The target is the PAZ domain of protein argonaute 12 from Oryza sativa subsp. japonica.

Target sequence: PVMDFAVQYLNIRDVSRRLSDQDRIKLKKALKGVQIVATHWKEKSIRYKITGIPSAPMNELMFDLDGNRISVVQYFKKQYNYSLKHVNWPCLQAGSDSRPKYLPMEVCSILE

Starting binder: SLSRREKRRQMRYFMEEARQDFRNLMRTLAKSGLSEREKRRKIRKFMRDLMKEIRDFAESLEAN

This is the structural model for those sequences.
């Protein structure tokens, strides 16, 4: 799981806290280009390649959905009935800035 | 590596997401106050980036 990797790699003691920007940048460098699978759908195993880690935590990261601004946390609850645990952590990003896919680390696993 | 069937399935999922993202873009632009020129610019960027993303995704499925 990406979350377990991040905790170990950064030697994090308190996962409820927001990552420092220094730790976020370290993690981004380690994960950029890594392939992952998103597991929030029981019936789909969708592959992505990490392109970045946005600076905003998931509860503050907003994007446009049908002309409305929505946070990643709100999106996962609305679309997947999934209550994210680590809302102060950043997402993984796949895709481009024109078509970003924001993927919570807690629902992703690293492909070997 | 992935089977031929799984590669097709992954590409299908990718394209389904791309179609949804395009519809979302069009709905967002329709509700925006942006000029026609700015809307065309955003659509053009979306398509250019998507074409690159399709190539990159297809290559990732062929990983050795």
């Amino acid at each position: 799981p990406v979350m377990d990797f991040a905790v170990q790699y950064l030697n994090i003691r308190d996962v409820s806290r927001r990552l420092s920007d220094q730790d976020r940048i370290k993690l981004k460098k380690a994960l950029k280009g890594v392939q992952i699978v998103a597991t929030h759908w029981k019936e789909k195993s969708i592959r992505y390649k990490i392109t970045g880690i946005p600076s905003a935590p998931m509860n503050e990261l907003m994007f446009d959905l049908d002309g409305n601004r929505i946070s990643v946390v709100q999106y996962f609850k609305k679309q997947y009935n999934y209550s994210l645990k680590h809302v102060n952590w950043p997402c993984l990003q796949a895709g481009s800035d024109s078509r970003p896919k924001y993927l919570p680390m807690e629902v992703c696993s690293i492909l070997e | 590596s992935l089977s031929r069937r799984e590669k097709r399935r992954q590409m299908r999922y990718f394209m389904e997401e791309a179609r949804q993202d395009f519809r979302n873009l069009m709905r967002t632009l329709a509700k925006s106050g942006l000029s026609e020129r700015e809307k065309r610019r955003k659509i053009r960027k979306f398509m250019r980036d998507l074409m690159k993303e399709i190539r990159d995704f297809a290559e990732s499925l062929e990983a050795n």

All structures and effects on binding here are computed rather than measured, and reflect how a structure prediction model judges the interface.

The first candidate is T28K+L34E. Binder T28, in helix 1, rests against target D64 and G67 and hydrogen bonds to the G67 backbone, while loop residue L34 has no steady contact. Predicted binding is reduced, so the starting design remains the current lead. K28 forms a salt bridge with target D64 but gives up G67, and binder N24 loses its hold on target D64 and L65. The new charge pair probably does not repay the lost backbone hydrogen bonds.

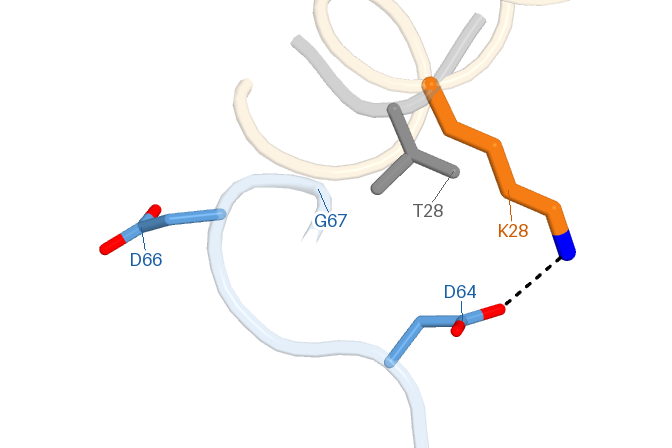
T28K beside target D64, D66 and G67, with the old side chain in gray, the new one in orange and target residues in blue. Dashes in these pictures mark polar contacts in a single prediction; the text follows the consensus of the predictions, so the two can differ.

Next is N24Y+D49Q+E53Y. Binder N24 hydrogen bonds to the target backbone at D64 and D66. In helix 2, D49 bonds to target S98, and E53 bonds to target S96 and pairs with R99. This candidate is far less likely to bind, by the model, which cannot place it with confidence. Removing polar contacts from both helices may be too much, though no single replacement can be blamed.

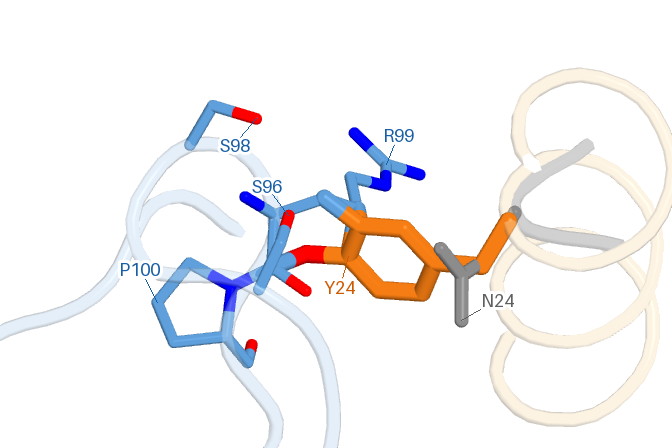
N24Y with target S96, S98, R99 and P100, the old binder overlaid on the new pose.

D21Y+E53K replaces two acidic residues that form salt bridges with target R99, with D21 also reaching target K101. It scores far below the current lead and has no reliable pose. A plausible reason is that R99 loses both acidic partners and is offered a like charge instead.

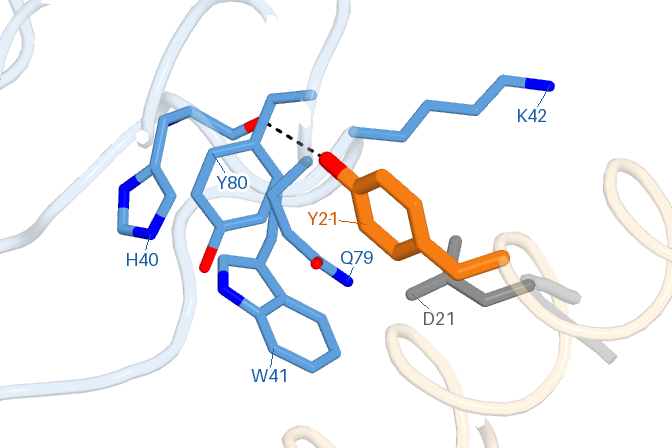
D21Y with target H40, W41, K42, Q79 and Y80, the old binder superimposed on the new pose.

In F14W+R27N+L50E, the outgoing F14 only grazes target R99, R27 makes a salt bridge with target D66, and L50 lies against R99. The result is a poorer predicted binder. W14 remains marginal, N27 holds D66 through a hydrogen bond, and E50 hardly reaches R99 despite its opposite charge. The cost may come from the lost salt bridge, the lost leucine packing, or both.

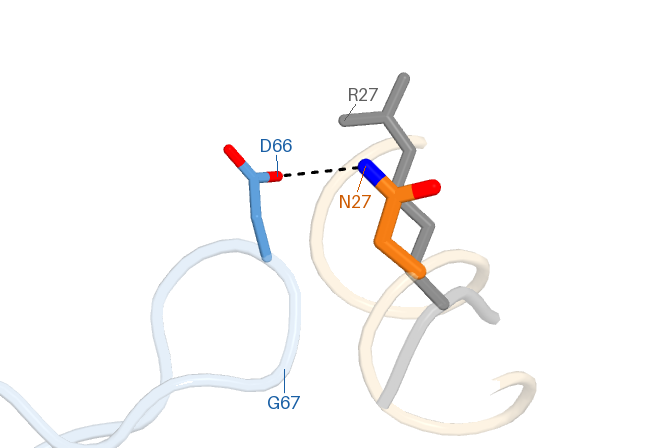
R27N next to target D66 and G67.

Q10E+N24Y changes two amides that bond to the target backbone, Q10 at S45 and R47, and N24 at D64 and D66. It is predicted to bind worse. Both new side chains merely brush their sites, and binder E17 leaves target Y48 for R99 and K101. An amide can both donate and accept hydrogen bonds, so glutamate may lack a needed donor, while tyrosine may be too bulky to fit.

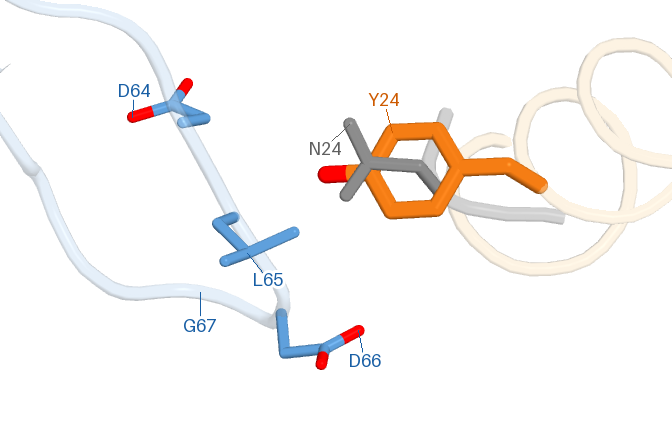
N24Y alongside target D64, L65, D66 and G67.

Y13Q+N24I+F57N alters Y13, which leans on target K44 and I46, the backbone-bonding N24, and F57, which skims target R47. Predicted binding is sharply reduced, and the model finds no dependable placement. Isoleucine cannot make the side-chain hydrogen bonds of N24, which fits the earlier losses there, but removing two aromatic rings could also matter.

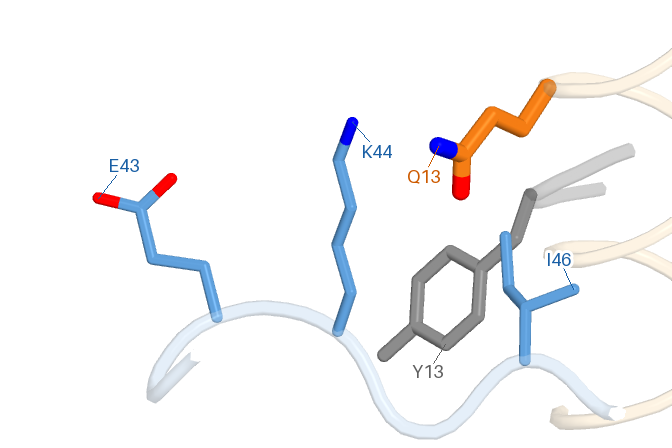
Y13Q near target E43, K44 and I46.

L2M+N64Q works at the binder's ends, where L2 touches target R47 and N64 has no stable partner. It scores slightly above the starting design and becomes the current lead. M2 keeps the R47 contact, and Q64 just reaches target Q35 and R47. The extra length may help, though such faint contacts explain little.

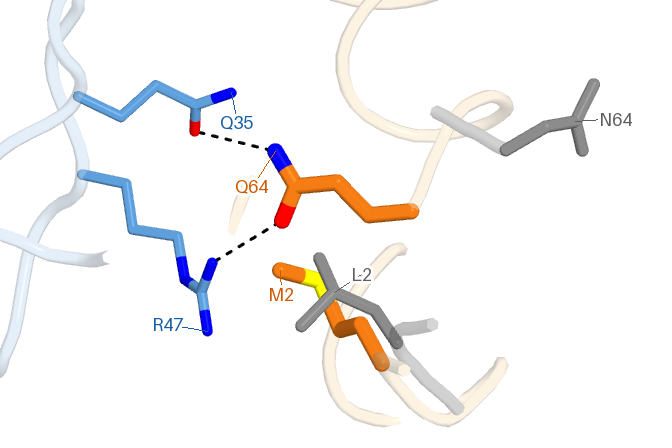
N64Q and L2M with target Q35 and R47, the old binder overlaid on the new pose.

M2L+E17D+A63S restores the leucine beside target R47, changes the noncontacting A63, and shortens E17, which pairs with target K42, bonds to Y48 and touches K101. Predicted binding is essentially unchanged, and the current lead stays. L2 still meets R47, S63 makes no steady contact, and D17 switches to salt bridges with target R99 and K101. With several basic groups nearby, one set of partners seems able to stand in for another.

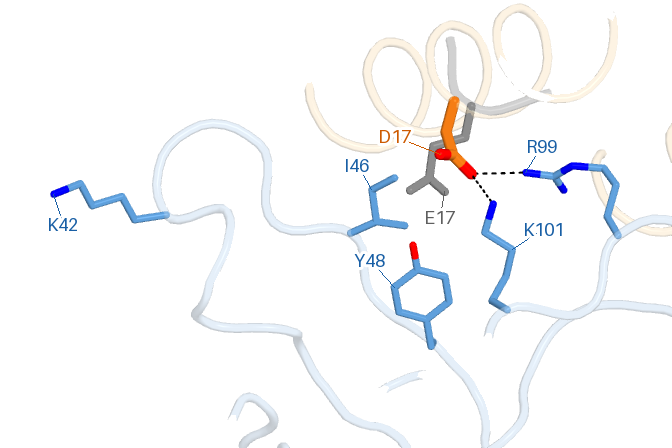
E17D among target K42, I46, Y48, R99 and K101.

Y13T+D21Q replaces the ring lying against target K44 and I46 and the aspartate paired with target R99 and K101. Predicted binding is greatly improved, and both replacements enter the current lead. T13 keeps the I46 contact, while Q21 hydrogen bonds to R99 and to the backbone of target P100. Binder R9 now settles against target K44 and bonds to the S45 backbone, and binder Q10 gains contact with I46. The smaller threonine may let helix 1 sit better, and glutamine may reach hydrogen bonds that aspartate cannot. Their shares of the gain cannot be separated.

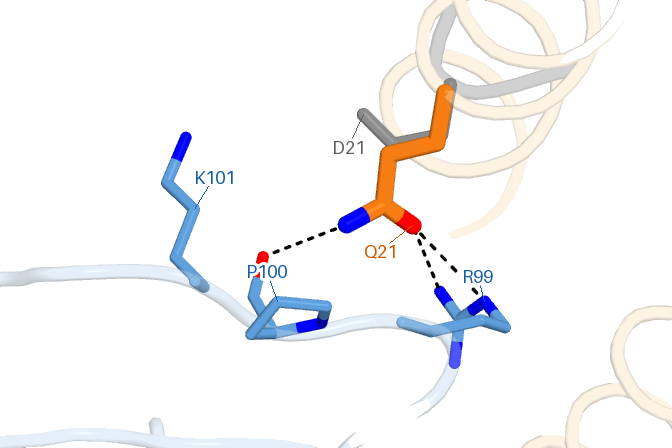
D21Q with target R99, P100 and K101.

In E6S+K31R, E6 has no lasting target contact, while K31 bonds to the backbone of target D66 and rests on G67. The candidate is a much poorer predicted binder. S6 stays free, and R31 keeps the backbone bond but shifts its packing to D66. Binder R9 loses target K44 and S45, and binder E17 ends up near the like-charged target E43. These shifts may contribute, but they do not clearly explain so large a drop.

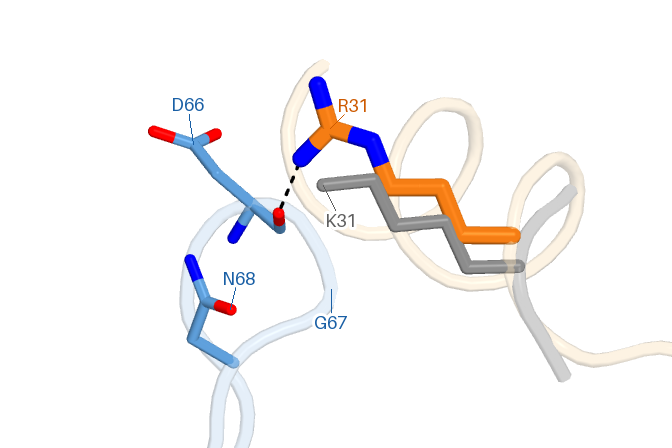
K31R beside target D66, G67 and N68.

R9K+F46W changes the arginine at target K44 and S45 and the phenylalanine against target R99. It scores about level with the current lead and is not carried forward. K9 only grazes target E43, W46 still lies on R99, and binder Q21 loses its bond to target P100. Either the lost contacts are dispensable or something offsets them, perhaps the larger ring or a new contact between binder T13 and target K44.

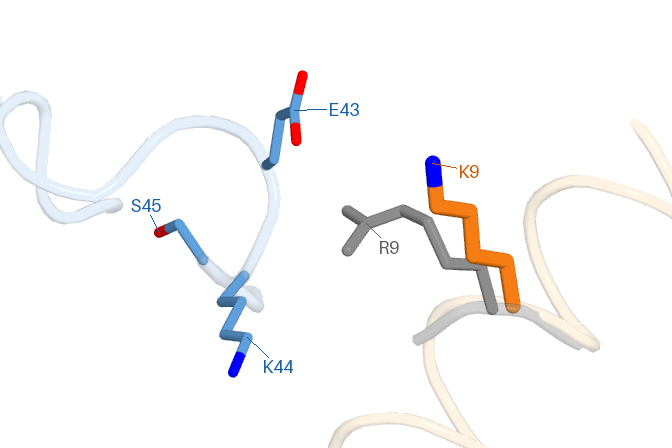
R9K near target E43, K44 and S45.

E17L+L50D replaces a glutamate that pairs with target K42 and K101 and bonds to Y48, along with the leucine against target R99. By the model, binding is far less likely, and no pose is trustworthy. Leucine cannot supply the polar interactions at position 17, and aspartate, like glutamate earlier, is probably a poor substitute for nonpolar packing at position 50.

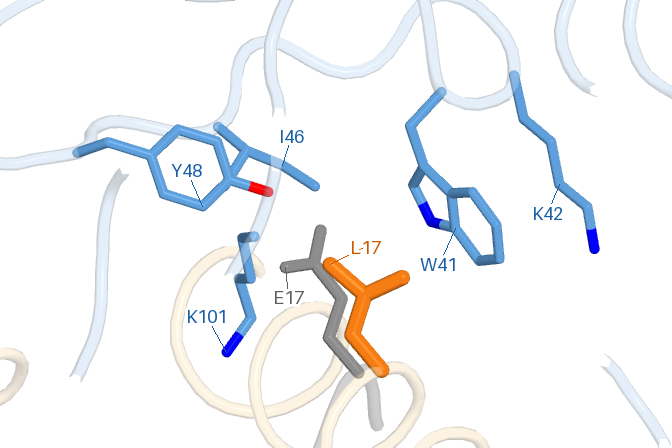
E17L with target W41, K42, I46, Y48 and K101.

E17D+Q21D+A58D shortens that same glutamate, replaces the glutamine bonded to target R99 and P100, and adds a charge at the noncontacting A58. It scores below the current lead. D17 and D21 both form salt bridges with target R99 and K101, the bonds to target Y48 and P100 disappear, and D58 finds no partner. Since E17D was tolerated in an earlier combination, the loss of Q21 is a reasonable suspect, though crowding two aspartates together may also count.

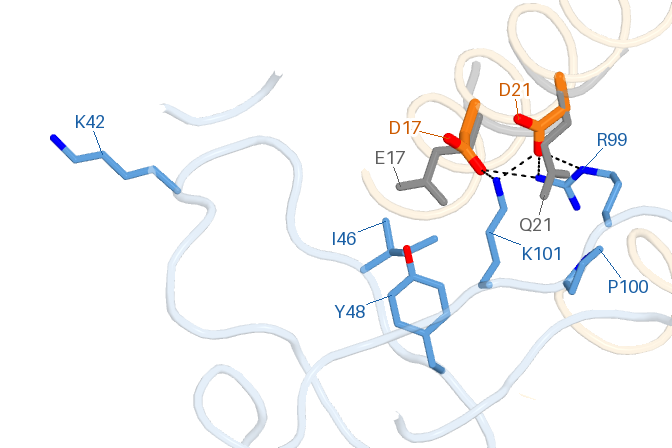
E17D and Q21D among target K42, I46, Y48, R99, P100 and K101.

Q21K+R27K puts lysines in place of the glutamine at target R99 and P100 and the arginine paired with target D66. It is predicted to bind far worse, and its placement is uncertain. R27K preserves the charge, so the likelier problem is a positive side chain at position 21 facing target R99 and K101.

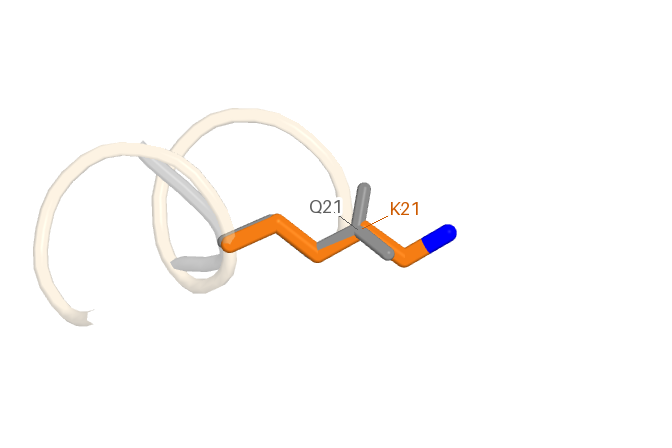
Q21K, with the old binder superimposed on the new pose.

In F14Y+Q20E+S60D, F14 by now rests on target I46, Q20 has no steady contact, and S60 only brushes target Q35. This is a slightly better predicted binder and takes over as the current lead. Y14 keeps I46 and adds a hydrogen bond to target R99, D60 forms a salt bridge with target K49, and E20 stays free. The small gain plausibly comes from adding polar contacts while preserving the packing.

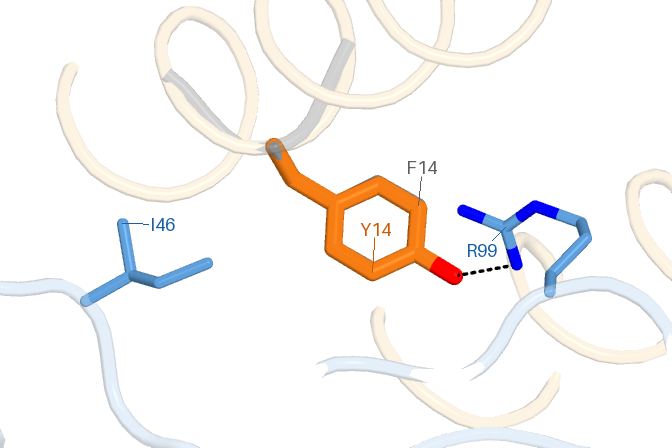
F14Y with target I46 and R99.

T28K+K45T revisits the threonine at target D64 and G67 and shortens a lysine that touches target S98. Predicted binding is reduced, so neither replacement is kept. K28 again pairs with D64, this time close to the positive target R69, and T45 scarcely reaches S98. Binder N24 again loses its bond to the D64 backbone. Seeing this in both T28K candidates suggests that lysine disturbs the fit along this stretch of the target.

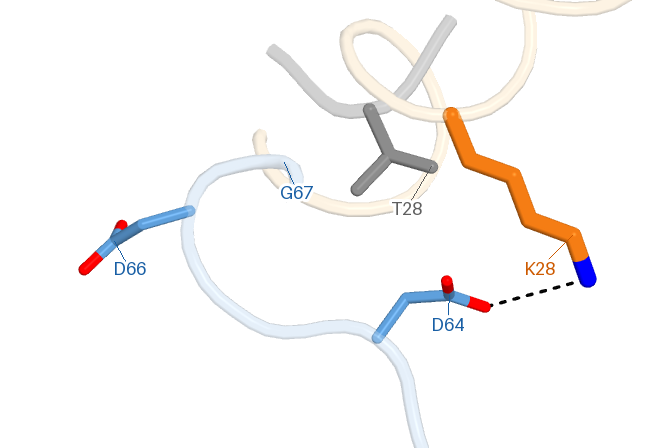
T28K next to target D64, D66 and G67.

The best design overall carries L2M+Y13T+F14Y+Q20E+D21Q+S60D+N64Q. It has a confidently modelled interface and is predicted to bind far better than the start.

Final binder: SMSRREKRRQMRTYMEEAREQFRNLMRTLAKSGLSEREKRRKIRKFMRDLMKEIRDFAEDLEAQ

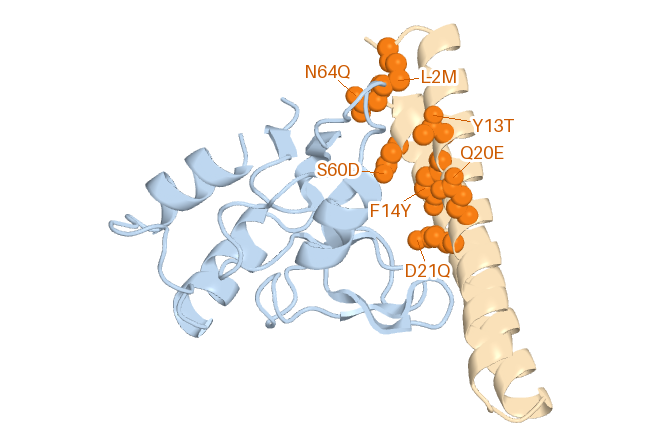
The whole final complex, with the target in pale blue, the binder in pale orange and side chains that differ from the start as orange spheres.

The predictions favor a binder that surrounds target R99 with mixed chemistry: glutamine at 21 and tyrosine at 14 for hydrogen bonds, glutamate at 53 for a salt bridge, and an aromatic at 46 and leucine at 50 for packing. Nearby, they favor an acid at 17, facing target Y48 and its basic neighbors, and retain D49 for target S98.

On either side, they favor hydrogen bonds to exposed target backbone. Binder Q10 serves target S45 and R47, with a small T13 against I46. Binder N24, T28 and K31 hold target D64 through G67, supported by the salt bridge from R27. Binder M2 and Q64 at target R47, and binder D60 at target K49, look like modest refinements.

The predictions disfavor positive charge at binder positions 21, 28 and 53, tyrosine at 21 or 53, bulky or nonpolar residues at 24, leucine at 17, and acids at 10 or 50. These preferences are inferred from combined replacements, but they repeatedly suggest that an extra salt bridge is a poor trade for well-placed hydrogen bonds to this target's backbone.